The surface covered by the starting binder was a largely hydrophobic helix and its flanking loops on the target, a CarD-like/TRCF RNAP-interacting domain-containing protein from Bacteroidota. The binder was a helical miniprotein of 71 residues.

Target sequence: MANNVGIGTRVKHPTYGEGVIFRQDLVYYHIMFPGKGAVEIAKNYDGLEVIEAVNQDESYITREYLENIIRQTIEEYTDIITPVPLGNKWMKGKLILQPSDEQLKPKEIPVEVFFHKIVMLRDRLRVLEQKINSHKGLSEEEKIDLQQYITRCYGSLTTFNVLFRDKKDWFVGEGDG

Starting binder sequence: MSFLARYFEIRDNARRMLATRDPREARRLLDRGRELADEPNPRDTPDMRVALRIAFAILRGMYPKFVRRMQ

Co-folded model of the target and the binder:
């Protein structure tokens, strides 16, 4: 794939034929292929043939653009968990673990720290799902069976949905919907 | 090389570092990434230089993980 082409570049795809790049973002070219429509093609895909290049103008590289490509690189290639917003009312709050004997000292944990651990658990469960789904030695029946345990884990974690700022980030699991 | 070409080549080397099982390829990917990140270019802004250093740091951090996988 040509690495520095801009909007208006004509390309050829082995499956979709000839198209024109009409938009791009951090990772993808958006290419219009007559007869197929608009398709997002990863910039690192090496099957595109450049027919007629338009040079990329680096004057459009803003600080925001740089932040976005760095964030995407971190998200894809490190173990760093993508930040998920904590609900505003929990910011600087404390989780207090009080033993039943009130003479014993409680343990205080910042809610932000606790929330980070919940998000890490979610991300590790998602990785486990991917490994199950792609496992060469498991039958489809075995994959479904194992997935049920993961779905139940998500269901158990729905108790903590109150911590998330946005409903799109909530756990959805078996029995909790 | 343009900034975008250098940045995305380092990122592609990170993708290839995850996939490779060849120690010689892993070393070439690392060495090439360092070369790209260290390339002097008067058109680079300070922010672009930081981006390249971060991208290479991510690639460099993957190399010990590659070594561990091969053991």

All structures and binding effects described here were predicted by computation, not measured in a laboratory.

The binder's first and third helices lay against target Ile61, Leu66, Ile69, Ile70, Ile74 and Tyr77, with salt bridges at the margins. In each step, a script made replacements in the parent sequence, meaning the best binder up to that point.

Step 1 changed alanine 5 to glycine and alanine 51 to tyrosine, and was strongly disfavored by the calculation. Ala5 had made no steady contact, whereas Ala51 had rested on target Ile70. The variant could not be placed reliably. Tyrosine may have been too bulky, or glycine may have loosened the first helix.

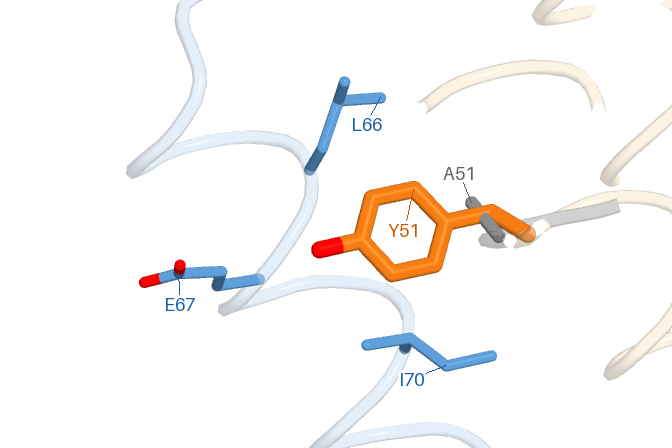
Alanine 51 to tyrosine near target Leu66, Glu67 and Ile70, with the old side chain gray, the new one orange and target residues blue. The close-ups each come from a single predicted structure, whose polar contacts are dashed; the discussion ignores those that don't recur across predictions.

Step 2, serine 2 to histidine, was expected to give a much stronger binder and supplied the new parent sequence. In the binder's N-terminal loop, serine had hydrogen-bonded to target Glu58; histidine instead lay against target Phe22. The binder shifted, bringing its Leu4, Ala5 and Phe8 onto target Phe22, Met32 and Arg10, respectively. Extending the interface onto these strands probably explained the gain.

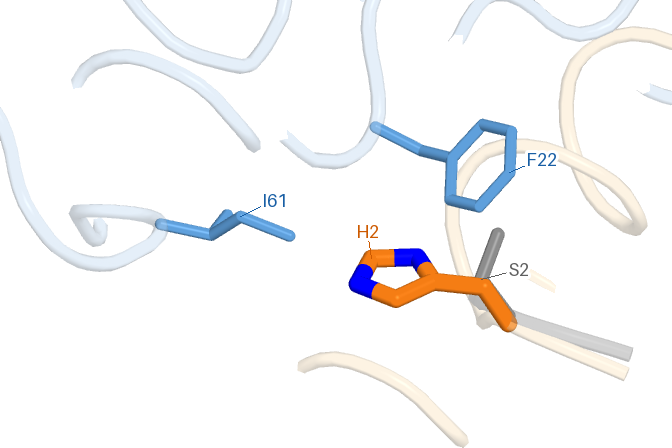
Serine 2 to histidine, with target Phe22 and Ile61.

Step 3 combined glutamate 9 to isoleucine with alanine 51 to glycine; the calculation favored the pair, and both were kept. Glu9 had only grazed target Pro34, but Ile9 settled against target Val20 and Met32, a nonpolar patch suited to its branched hydrocarbon. Gly51 retained little contact with target Ile70. The binder moved again, its Met1 taking over target Phe22 while His2 reached target Ile7 and the Glu58 backbone. Neither replacement was tested alone.

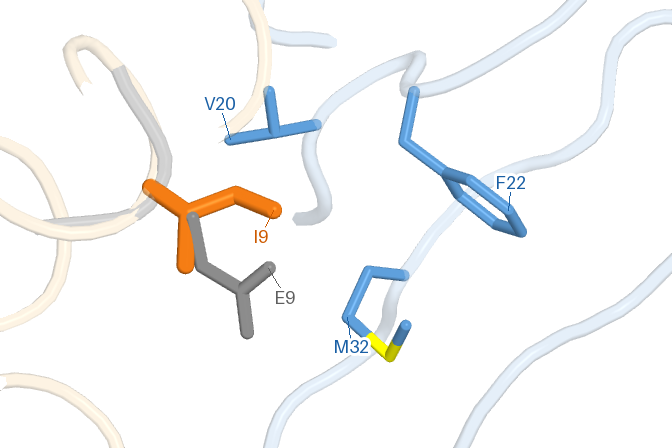
Glutamate 9 to isoleucine, with target Val20, Phe22 and Met32.

In step 4, alanine 5 to leucine, leucine 18 to tyrosine and aspartate 47 to leucine were expected to make a much weaker binder. Ala5 had touched target Phe22, Leu18 had met target Val113 and His116, and Asp47 had formed a salt bridge with target Arg63. No dependable complex emerged, leaving crowding and loss of the charge pair as possible causes.

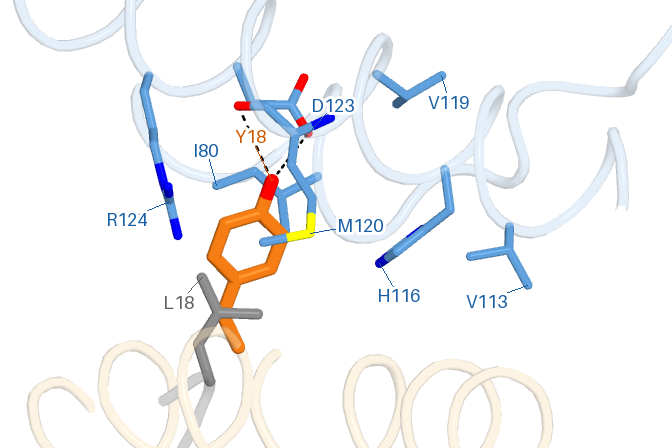
Leucine 18 to tyrosine, with target residues including Ile80, Val113 and His116.

Step 5 changed leucine 18 to alanine, aspartate 31 to glutamate and arginine 53 to lysine. Predicted binding was essentially unchanged, and the parent sequence stayed. Ala18 no longer reached target Val113 and His116, suggesting that those contacts mattered little. Binder positions 31 and 53 had no lasting target partner before or after.

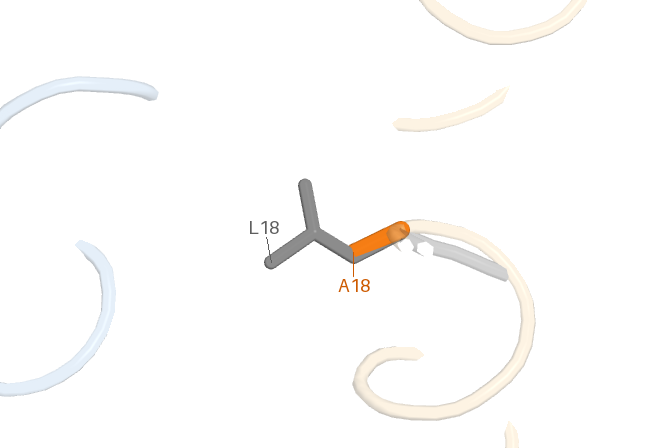
Leucine 18 to alanine, with no target residue near enough to be drawn.

Step 6, alanine 14 to methionine, was strongly disfavored by the calculation. Alanine, in the first helix, had scarcely reached target Tyr77, whereas methionine lay against both Thr73 and Tyr77. Binder Arg15 and Leu18 also gained packing against that tyrosine, while Arg15 lost its packing against target Arg10, and Ile54 left target Ile74. These contacts did not explain so large a penalty.

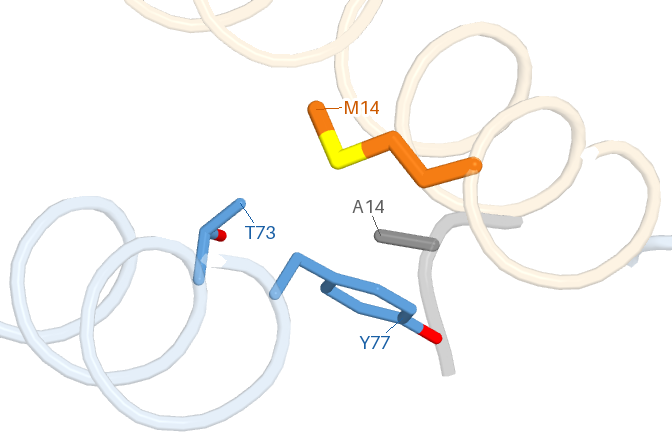
Alanine 14 to methionine, with target Thr73 and Tyr77.

Step 7 joined alanine 14 to methionine with arginine 15 to isoleucine and valine 50 to alanine. The variant was expected to be a stronger binder, and all three replacements were carried forward. Arg15 had paired with target Glu18 but also sat beside the positive target Arg10. Ile15 fitted against target Arg10 and Tyr77 without that repulsion. In a shifted pose, Met14 again met target Thr73 and Tyr77, while position 50 remained out of steady contact. The contrast with step 6 therefore arose from the added replacements, more plausibly the one at position 15.

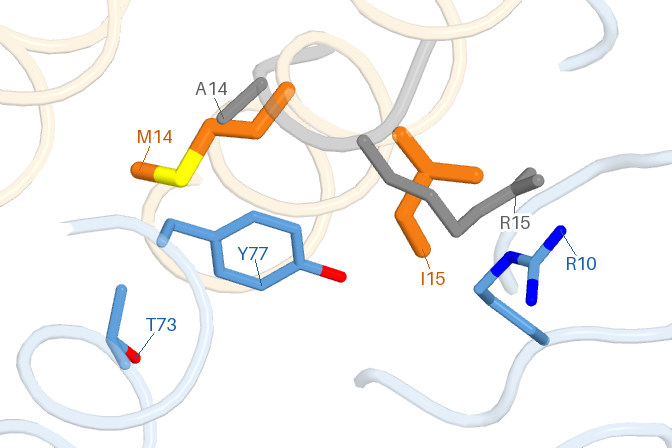
Arginine 15 to isoleucine and alanine 14 to methionine, with target Arg10, Thr73 and Tyr77.

Step 8 changed isoleucine 15 to arginine, leucine 18 to valine and arginine 53 to tryptophan, a set the calculation strongly disfavored. Arg15 kept contact with target Tyr77 but not Arg10, the shorter Val18 lost Tyr77, and position 53 still had no partner. The binder shifted, and its Met1 and His2 lost contacts with target Phe22, Ile7 and the Glu58 backbone. Changes at one end of the first helix thus appeared to unsettle the other.

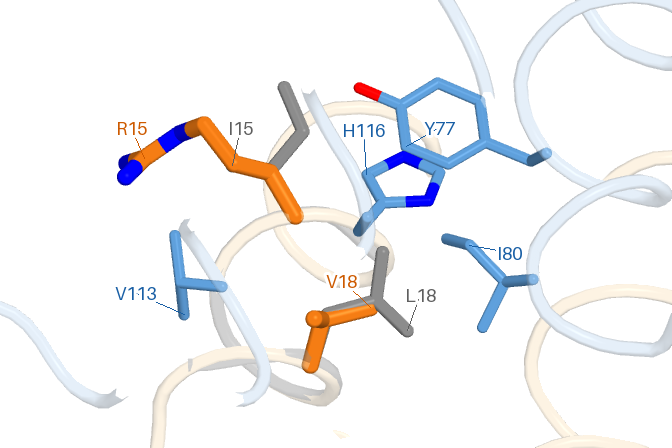
Isoleucine 15 to arginine and leucine 18 to valine, with target Tyr77, Ile80, Val113 and His116.

In step 9, leucine 4 to phenylalanine, aspartate 38 to asparagine and alanine 57 to glutamate were expected to yield a much weaker binder. Only Leu4 had steadily touched the target, among Ile7, Gln56 and Ile61. An aromatic ring may have fitted poorly there, but the modelled complex was too uncertain to tell.

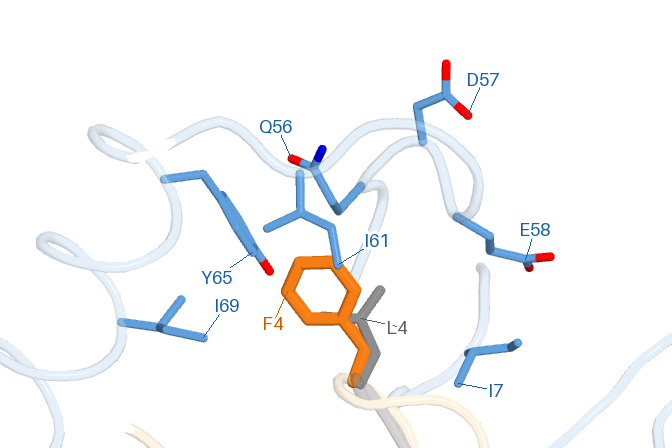
Leucine 4 to phenylalanine, with target residues including Ile7, Gln56 and Ile61.

Step 10 paired alanine 5 to asparagine with methionine 48 to phenylalanine and was heavily disfavored by the calculation. Ala5 had lain against target Phe22 and Met48 against target Ile61; the variant had no trustworthy placement. Either a polar amide beside the aromatic ring or a rigid substitute for flexible methionine could have been responsible.

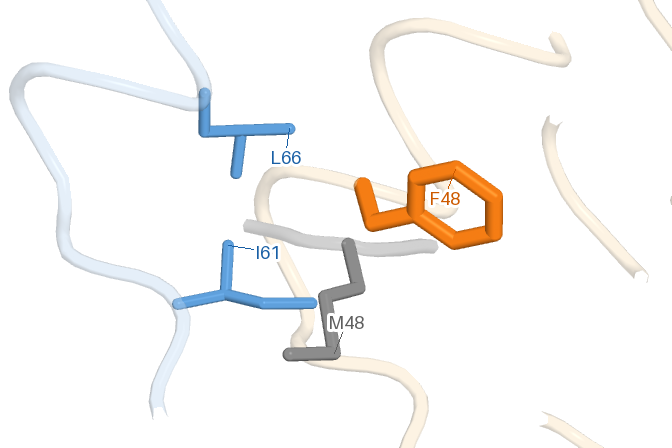
Methionine 48 to phenylalanine, with target Ile61 and Leu66.

Step 11, asparagine 13 to histidine with lysine 65 to arginine, was neither favored nor disfavored by the calculation and was not retained. Neither position had steadily engaged the target in the parent sequence. His13 remained free and Arg65 only brushed target Tyr77 and Asp79, consistent with peripheral roles.

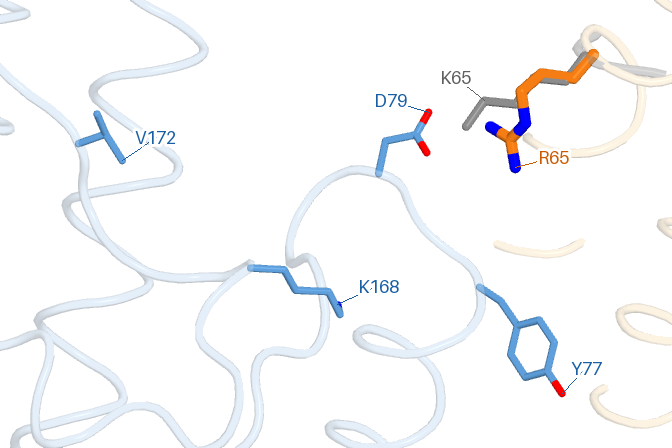
Lysine 65 to arginine, with target Tyr77, Asp79, Lys168 and Val172.

Step 12 changed histidine 2 to serine, tyrosine 7 to phenylalanine and proline 64 to arginine, and a much weaker binder was predicted. Ser2 lost histidine's hold on target Glu58 and hardly reached Ile7. Phe7 kept nonpolar contacts but, lacking a hydroxyl, gave up hydrogen bonds to target Thr73 and the Ile69 backbone. Position 64 made no steady contact in either form. As the pose shifted, binder Arg11 lost its salt bridge to target Glu76, and Met14 left target Thr73 and Tyr77. The penalty could not be assigned to one replacement.

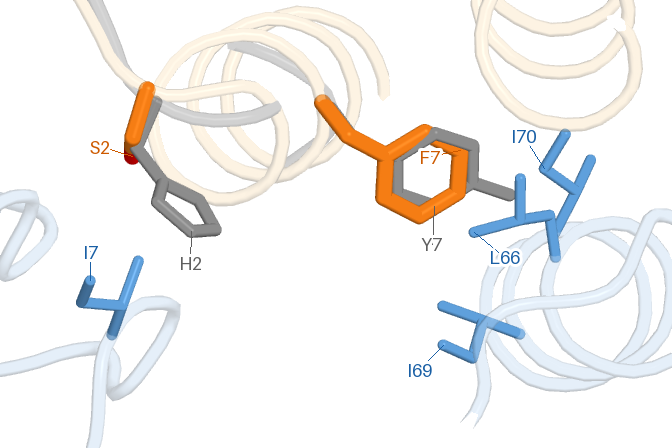
Tyrosine 7 to phenylalanine and histidine 2 to serine, with target Ile7, Leu66, Ile69 and Ile70.

In step 13, isoleucine 15 to lysine and arginine 16 to glutamine were disfavored by the calculation. Lys15 gained a salt bridge to target Glu18 but returned a positive charge to the vicinity of target Arg10. Gln16 stayed against target Pro34 while losing arginine's hydrogen bond to the Glu18 backbone. The repulsion, the lost bond or both presumably outweighed the new pairing.

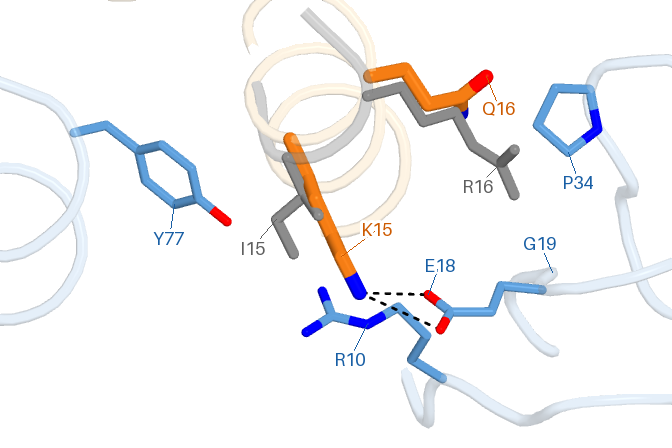
Isoleucine 15 to lysine and arginine 16 to glutamine, with target Arg10, Glu18, Gly19, Pro34 and Tyr77.

Step 14, phenylalanine 3 to leucine, was expected to produce a far weaker binder. Phe3 had rested on target Leu66, and the variant could not be positioned with confidence. Because leucine is also hydrophobic, this single replacement suggested that the ring's size or shape mattered.

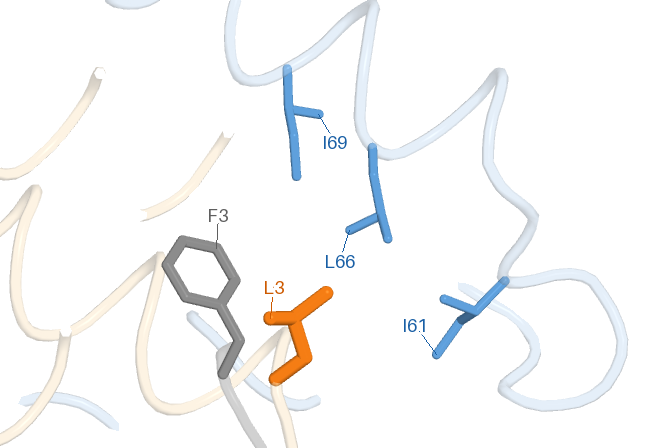
Phenylalanine 3 to leucine, with target Ile61, Leu66 and Ile69.

Step 15, aspartate 31 to glutamate, left predicted binding about the same and was not adopted. Although the pose shifted, this second-helix position kept its charge and formed no steady target contact with either side chain.

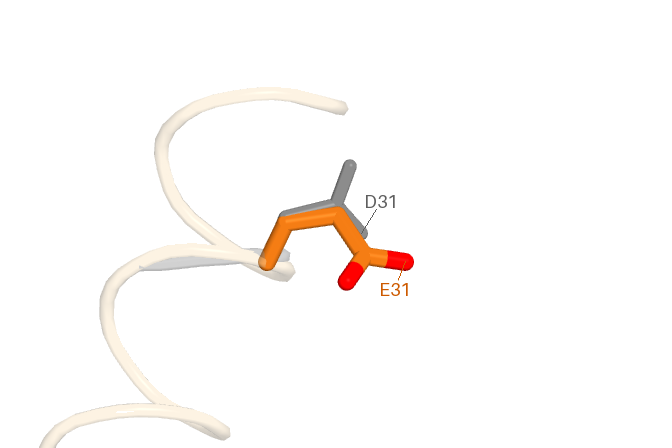
Aspartate 31 to glutamate, with no target residue within drawing range.

Step 16 changed leucine 4 to isoleucine, arginine 11 to phenylalanine and aspartate 38 to serine, and the calculation strongly disfavored it. Leu4 had nestled among target Ile7, Gln56 and Ile61, while Arg11 had bridged target Glu52 and Glu76 and leaned on Tyr77. Asp38 had no target partner. No reliable complex was obtained; losing the salt bridges was a plausible cause, as was altered branching at position 4.

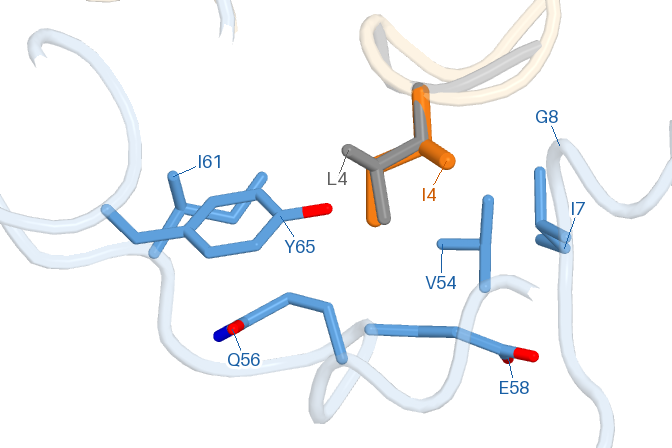
Leucine 4 to isoleucine, with target residues including Ile7, Gln56 and Ile61.

The best design overall came from step 7. It had a confidently modelled interface and was expected to be a much stronger binder than the starting design, from which it differed by His2, Ile9, Met14, Ile15, Ala50 and Gly51.

Final binder sequence: MHFLARYFIIRDNMIRMLATRDPREARRLLDRGRELADEPNPRDTPDMRAGLRIAFAILRGMYPKFVRRMQ

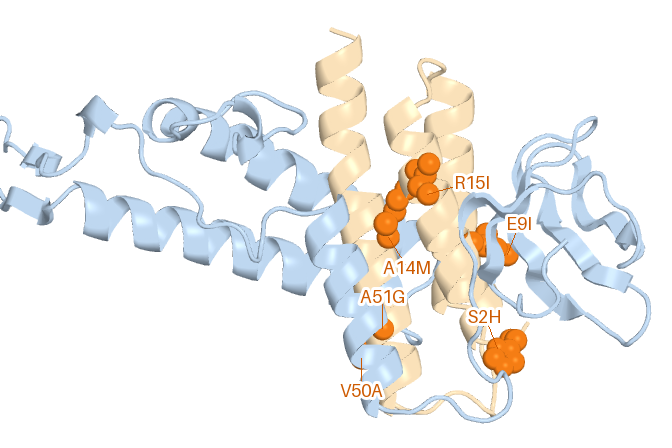
The final complex, with the target pale blue, the binder pale orange and side chains differing from the start as orange spheres.

The predictions favored a binder that covered both the target helix and the neighboring strands. Single replacements supported histidine at binder position 2 and phenylalanine at 3. Combined replacements pointed, less directly, to leucine at 4, a hydrogen-bonding tyrosine at 7, a nonpolar residue at 9 for target Val20 and Met32, arginine at 11 for target Glu52 and Glu76, and an uncharged, hydrophobic residue at 15 between target Arg10 and Tyr77. On the third helix, the favored design kept Asp47 opposite target Arg63 and the nonpolar Met48, Ile54 and Ile58 along the interface.

The predictions disfavored variants that restored positive charge at binder position 15, enlarged positions 5 or 51, or carried Met14 alongside Arg15. Conservative replacements at the peripheral positions 31, 53 and 65 brought no predicted benefit.